A protein surface crowded with carboxylates poses an awkward chemical problem. These groups are well hydrated, and a binder that covers them must make up for the water it displaces. The target here, the ribosomal processing cysteine protease Prp from Bacillota, presented such a surface to a nanobody. All structures and binding effects described below were inferred by computation, and none was observed experimentally.

Target sequence: MIRAEFFTFSDGESAGFRVSGHSGAGEAGYDIVCAAVSSAAYLVANAITDVAGIKASVHVKDGDMDCKIAPEDAEACAVLLKGLRFHLMALSRQYPQNIQIIDTEV

Starting nanobody: EVQLVESGGGLVQTGDSLRLSCAASGSILSGNSVAWFRQAPGKQRELVARVSRKGGTYYADFAKVRFTISRDTAKQTVYLQMSSLRPEDTAVYYCAVYYNIRWYWGQGTQVTVSS

A model of the two together, with the target as the first chain:
Amino acid sequence: MIRAEFFTFSDGESAGFRVSGHSGAGEAGYDIVCAAVSSAAYLVANAITDVAGIKASVHVKDGDMDCKIAPEDAEACAVLLKGLRFHLMALSRQYPQNIQIIDTEV
Amino acid sequence: EVQLVESGGGLVQTGDSLRLSCAASGSILSGNSVAWFRQAPGKQRELVARVSRKGGTYYADFAKVRFTISRDTAKQTVYLQMSSLRPEDTAVYYCAVYYNIRWYWGQGTQVTVSS
């Protein structure tokens, strides 16, 4: 089960994300879903850091990735972070046994 | 085109209250995130408080108890009510609006808190 967690500030603005959930044993098609989620997460993190030039906190570990932004960067990252959430919600409807979407206020 | 003019800064003593005002041109405060930032000597500009497009508020940790941001869209004015001021609050305070995918800034108003 892939866990895609989306963080929000107290005013509802997007604050970042964490994607986790690798398994020691994958079922048929699980690798494809993991690759799709990972690719989308990297796209958004790279767009924030390397394209928009925003100094985000990015941590990558085997099967676990997070990207967190400072409160003052919320507006600049909003389209990217909301776009990621929208995209992973659509994937979760296609693969409801593989992806869980979680929202957390920070 | 975009104009933000801060007022209400000055020299005050520790424990005093102060209300900053920011007058905006046109209707740019309607439907846009507005914020107060501050910059102390030798430090990076930092967010103090924000009112988002949807009306929610965010406060930096140092401001959560002592400061209140508010917006009057009829007057196109945003306020920062500051109470229990400390020497550490000494900075230039900037009004800002997030408009057309970037922050626009006022000229700033100096707040100095003496011990």

Residues are numbered sequentially along each chain, without an antibody numbering scheme. The target site comprised a loop bearing Phe9, Ser10, Asp11 and Glu13, and a helical stretch including Pro71, Glu72, Glu75 and Ala76. The nanobody met it largely through its second complementarity-determining region (CDR2), with support from CDR1, CDR3 and the framework.

## Design 1: S52G/Y58W

Both replacements lay in the binder's CDR2, where Ser52 rested against target Asp11 and Glu13, and Tyr58 covered target Phe9, Asp11 and Pro71. Predicted binding was stronger than for the starting nanobody, and this became the best design so far.

Trp58 covered the same residues with a larger ring, while Gly52 only grazed the loop. Target Glu13 gained a contact with binder Arg50, along with a salt bridge and a backbone hydrogen bond from binder Arg53. Removing the serine side chain may have made room for these interactions, although neither replacement was tested alone.

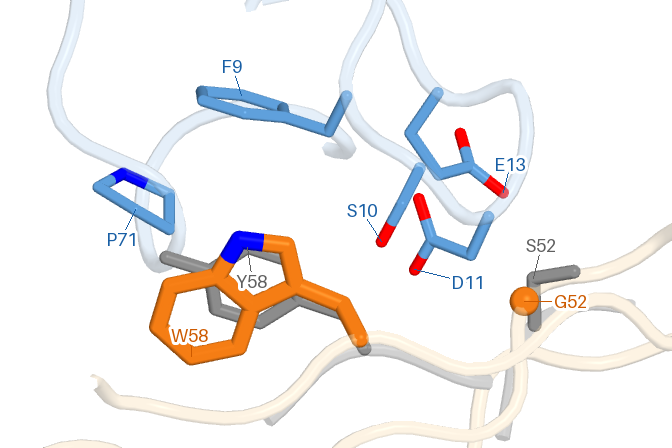
S52G/Y58W is shown with old side chains in gray, new ones in orange, and target Phe9, Ser10, Asp11, Glu13 and Pro71 in blue. Throughout, dashed lines are the polar contacts of just the one model drawn; only those that persist from model to model count as bonds in the text.

## Design 2: R53Y/G56S

In CDR2, Arg53 paired with target Glu13 but also lay near the like charge of target Lys82, and Gly56 brushed target Asp11. Predicted affinity was much lower than for design 1, and the pair was discarded. The nanobody could not be placed reliably. Tyrosine cannot form the salt bridge, and serine may have crowded the target loop.

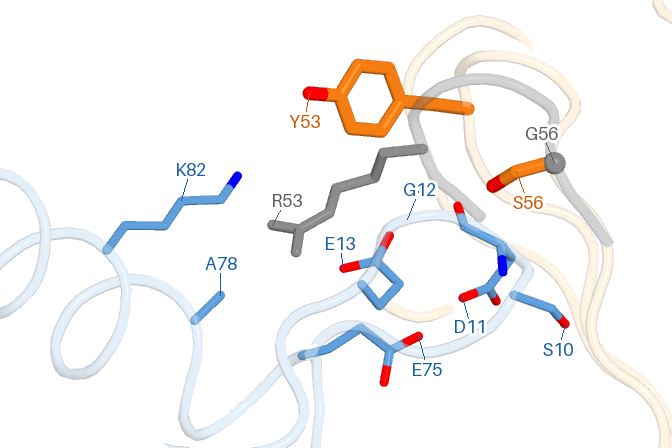
R53Y/G56S is shown with target Asp11, Glu13, Glu75 and Lys82.

## Design 3: R50N/Y98F

Arg50 of CDR2 formed salt bridges with target Asp11 and Glu75, touched Glu13 and hydrogen-bonded to the backbone of Pro71. Tyr98 of CDR3 lay against target Glu75. The calculation strongly disfavored the replacements and gave no dependable binding geometry. Asparagine, short and neutral, probably could not link the acidic loop to the helix, though loss of the tyrosine hydroxyl may also have mattered.

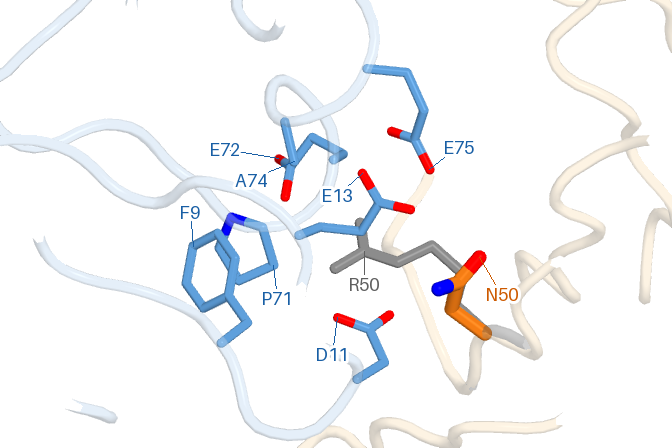
R50N appears among target Asp11, Glu13, Pro71 and Glu75.

## Design 4: R53Y/G56N

Tyrosine again replaced binder Arg53, the partner of target Glu13, while asparagine replaced binder Gly56 at the edge of target Asp11. The result was a large predicted loss, with the complex poorly defined. As in design 2, the missing charge, the added bulk or both could have been responsible.

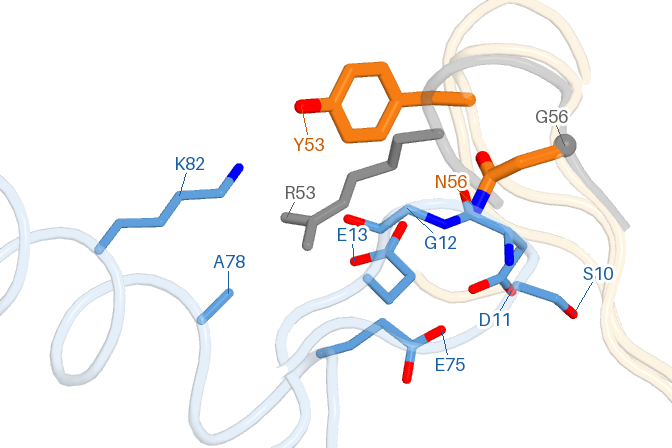
R53Y/G56N is drawn with target Asp11, Glu13, Glu75 and Lys82.

## Design 5: W58N

This single CDR2 replacement removed the indole that lay across target Phe9, Asp11 and Pro71. Predicted binding was far weaker, so Trp58 stayed. No trustworthy arrangement emerged, but a small polar amide would probably cover the nonpolar phenylalanine and proline rings less well than either tryptophan or the original tyrosine.

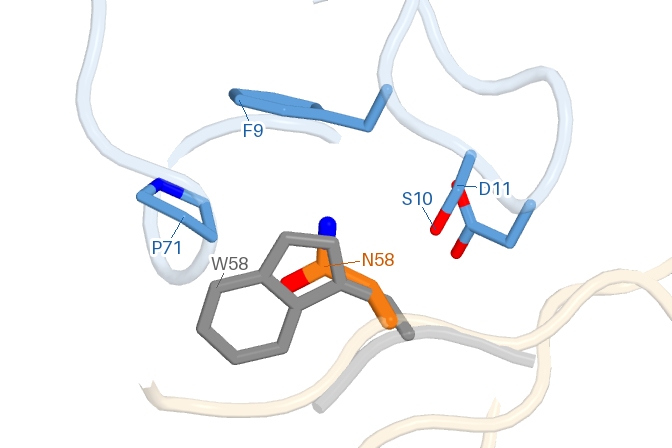
W58N is shown beside target Phe9, Ser10, Asp11 and Pro71.

## Design 6: S33H/R53H

Histidine replaced both Ser33 of CDR1, which hydrogen-bonded to target Glu13 and Glu75, and Arg53 of CDR2, which shared Glu13 with it. Predicted affinity was much lower, leaving design 1 the best design so far. The new contacts were uncertain. Histidine is bulkier than serine and, unlike arginine, mostly uncharged at neutral pH, so it may have suited neither position.

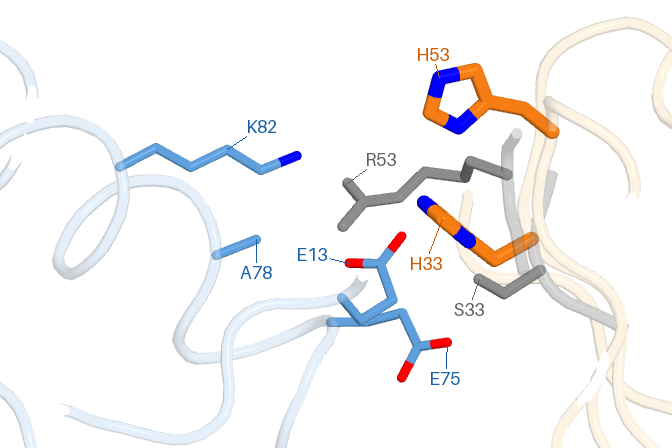
S33H/R53H appears with target Glu13, Glu75, Ala78 and Lys82.

## Design 7: K54G/Y98N

Lys54 of CDR2 had no persistent contact with the target, whereas Tyr98 of CDR3 leaned on target Glu75. The calculation favored this pair over design 1, and both replacements were carried forward.

Gly54 likewise had no steady partner, and Asn98 still touched target Glu75. The new contacts arose elsewhere: binder Arg53 met target Glu75, binder Thr57 formed a hydrogen bond between its backbone and that of target Asp11, and binder Trp103 hydrogen-bonded to the backbone of target Glu72. A more flexible CDR2, a smaller residue at position 98 or both may have let the nanobody settle closer.

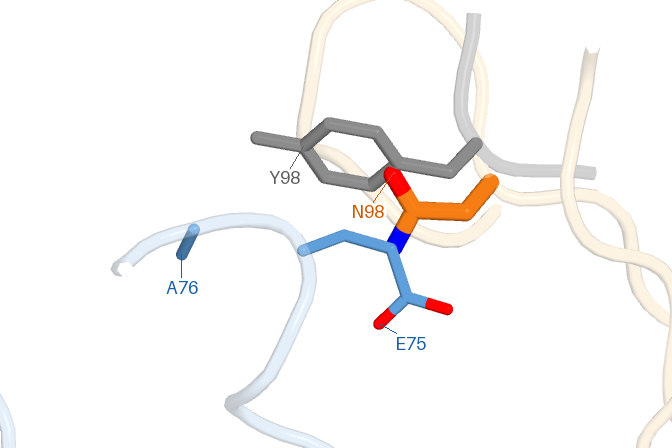
Y98N is shown next to target Glu75 and Ala76.

## Design 8: R53Y

Binder Arg53, now touching target Glu75 as well as pairing with Glu13, was replaced alone. Relative to design 7, predicted binding was much weaker, and the nanobody's placement was unresolved. Tyrosine here thus sufficed for a large predicted loss, presumably because a neutral ring could not stand in for a cation between glutamates.

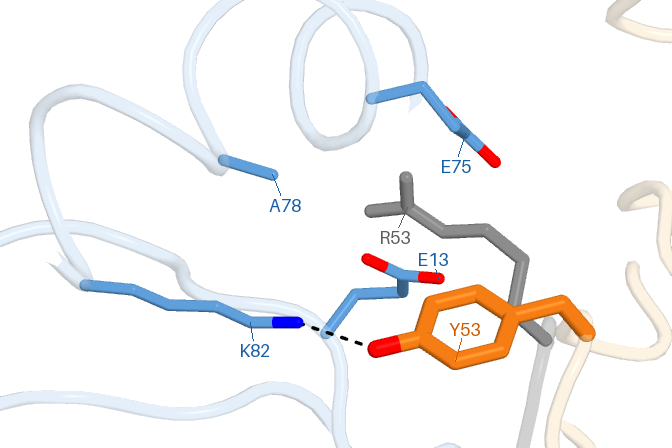
R53Y is drawn with target Glu13, Glu75, Ala78 and Lys82.

## Design 9: R53A/I101L

Alanine truncated binder Arg53, which contacted target Glu13 and Glu75, and leucine replaced Ile101 of CDR3, which touched target Ala76. A large predicted loss followed, and neither was kept. Without a credible model of the complex, the missing salt bridge was the likelier explanation, but the altered branching at position 101 could not be excluded.

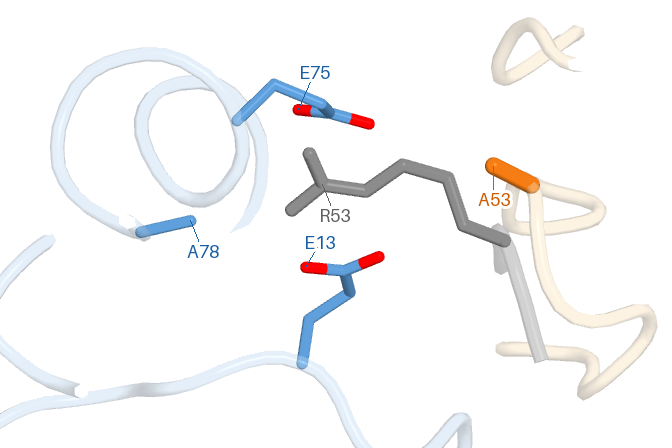
R53A appears beside target Glu13, Glu75 and Ala78.

## Design 10: G52A/G56K

Side chains were added at two CDR2 glycines: Gly52, which skimmed target Asp11 and Glu13, and Gly56, which skimmed Asp11. The design was heavily disfavored by the calculation and had no well-defined orientation. Although lysine complements an acidic loop in charge, crowding at either position may have outweighed any attraction.

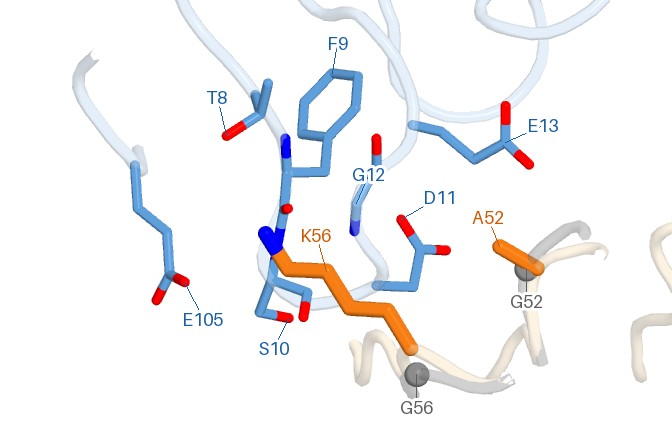
G52A/G56K is shown with target Ser10, Asp11, Gly12 and Glu13.

## Design 11: G52R

Binder Gly52, in light contact with target Asp11 and Glu13, became arginine. Predicted affinity was far lower, and the glycine was retained. No contacts could be assigned with confidence. The position had accommodated serine in the starting nanobody but probably lacked room for a long side chain, even one of complementary charge.

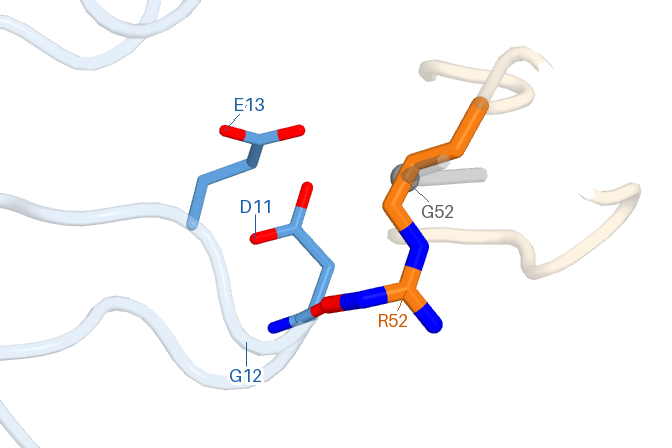
G52R is drawn beside target Asp11, Gly12 and Glu13.

## Design 12: G56A

A methyl group was added to binder Gly56, which scarcely reached target Asp11. Predicted binding was much weaker than for design 7. Ala56 made fuller contact with that aspartate, so the contacts alone did not explain the result. Glycine may allow a backbone conformation or close approach that other residues resist, which would also fit the designs containing serine, asparagine or lysine here.

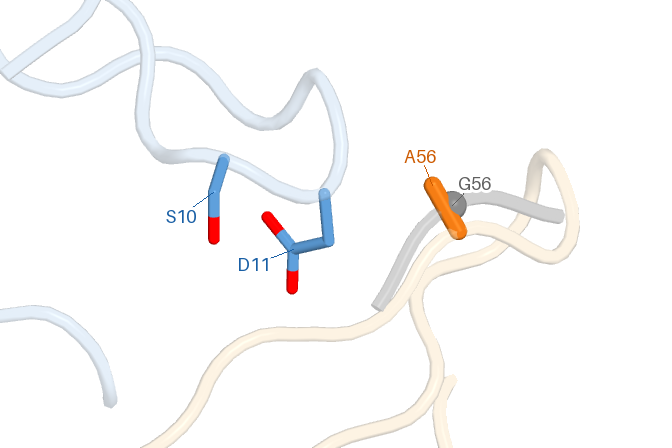
G56A is shown with target Ser10 and Asp11.

## Design 13: R53S/N98Y

Serine replaced binder Arg53, which contacted target Glu13 and Glu75, and binder Asn98, also against Glu75, reverted to tyrosine. Predicted affinity was lower, and design 7 remained the best design so far.

Ser53 kept the backbone hydrogen bond to target Glu13 but offered a further hydrogen bond in place of the salt bridge. Target Glu72 lost its contact with framework Phe37 and its hydrogen bond from binder Trp103, suggesting a shift along the helix.

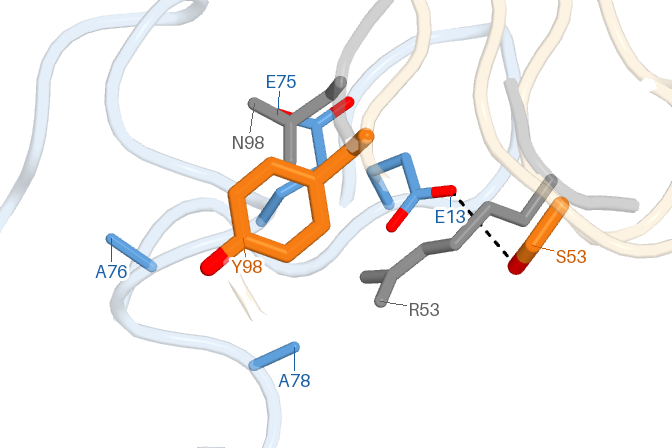
R53S/N98Y appears with target Glu13, Glu75, Ala76 and Ala78.

## Design 14: R53S

The same serine replaced binder Arg53 beside target Glu13 and Glu75, this time with binder Asn98 retained. The predicted loss was large, and no reliable complex emerged. Tyr98 had apparently cushioned the removal of arginine in design 13, for reasons the contacts did not reveal. The cost of a replacement can evidently depend on the surrounding sequence.

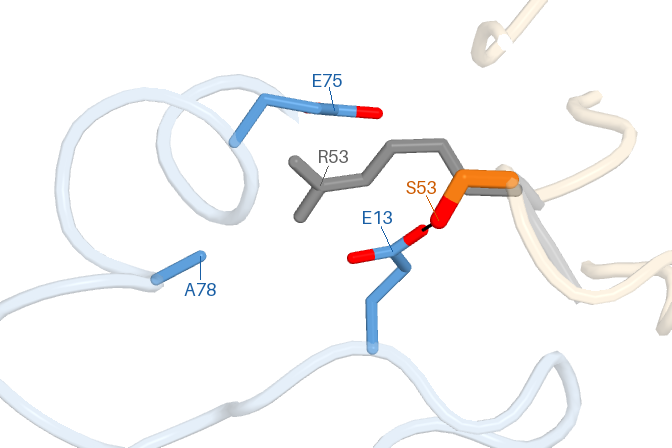
R53S is drawn with target Glu13, Glu75 and Ala78.

## Design 15: S33A/R50A

Alanine replaced binder Ser33, hydrogen-bonded to target Glu13 and Glu75, and binder Arg50, which bridged target Asp11 and Glu75 and also contacted Glu13 and Pro71. The calculation strongly disfavored the pair, leaving the binding mode undetermined. Several carboxylates probably lost their polar partners, although each replacement's share was unknown.

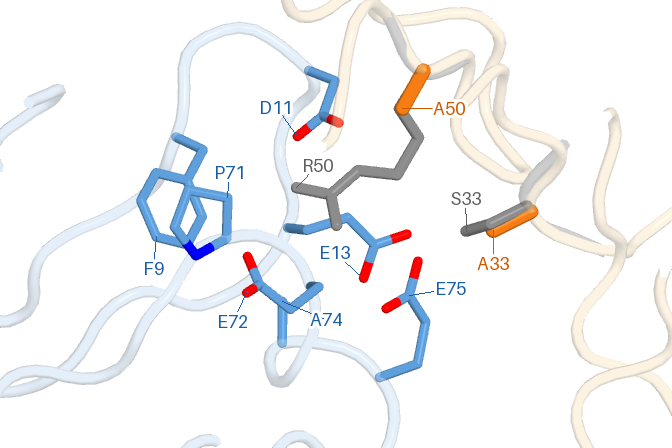
S33A/R50A is shown among target Asp11, Glu13, Pro71 and Glu75.

## Design 16: R53N

Asparagine took the place of binder Arg53 against target Glu13 and Glu75. Predicted binding was far weaker than for design 7, with no convincing fit to the target. An amide can donate hydrogen bonds, but like the other substitutes here it lacks arginine's combination of reach and charge, the likely requirement.

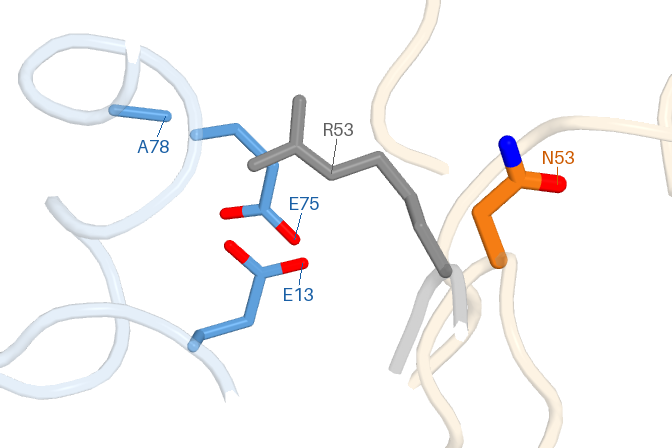
R53N appears next to target Glu13, Glu75 and Ala78.

## Design 17: R50K

Lysine replaced binder Arg50, which formed salt bridges with target Asp11 and Glu75, touched Glu13 and hydrogen-bonded to the Pro71 backbone. The predicted gain over design 7 was large, and the replacement was kept.

Lys50 preserved the salt bridges and hydrogen bond but no longer lay against target Glu13, and binder Trp103 now rested on target Glu72. The compact ammonium group may have fitted between the carboxylates better than the broad guanidinium, though these modest contact changes did not fully explain the size of the effect.

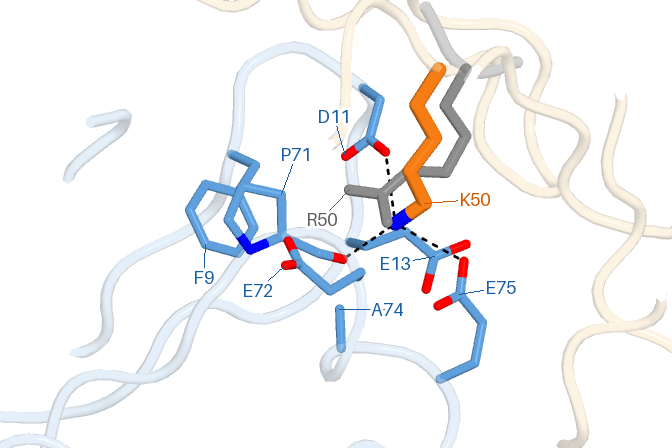
R50K is shown among target Asp11, Glu13, Pro71 and Glu75.

## What the predictions favored

Design 17 was the best overall. It carried R50K/S52G/K54G/Y58W/Y98N, had a confidently modelled interface, and had far higher predicted affinity than the starting nanobody.

Final sequence: EVQLVESGGGLVQTGDSLRLSCAASGSILSGNSVAWFRQAPGKQRELVAKVGRGGGTWYADFAKVRFTISRDTAKQTVYLQMSSLRPEDTAVYYCAVNYNIRWYWGQGTQVTVSS

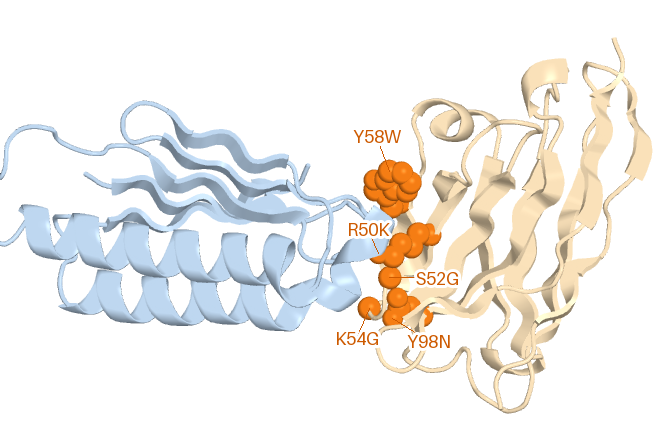
The whole final complex is shown with the target in pale blue, the binder in pale orange, and side chains that differ from the start as orange spheres.

The predictions favored precisely placed positive charge on the binder: lysine at position 50 to link target Asp11 and Glu75, and arginine at 53 to pair with target Glu13. They also favored a large aromatic residue at binder position 58, over target Phe9 and Pro71, and glycine at 52 and 56, where CDR2 passed close to the target loop. Binder Gly54 and Asn98 were favored together, without separate evidence for either.

Around this core, binder Ser33 hydrogen-bonded to target Glu13 and Glu75, the backbone of binder Thr57 held target Ser10 and Asp11, and binder Phe37, Leu47 and Trp103 covered the target helix at Pro71 and Glu72. None of these supporting residues was varied alone.

The calculation disfavored removing the arginine at binder position 53, putting a small polar residue at 58, and enlarging 52 or 56, even with a positive side chain. Designs with a neutral residue at 50 were also disfavored, although each carried a second replacement. On this acidic surface, positive charge appeared useful only where the side chain had both room to fit and a carboxylate within reach.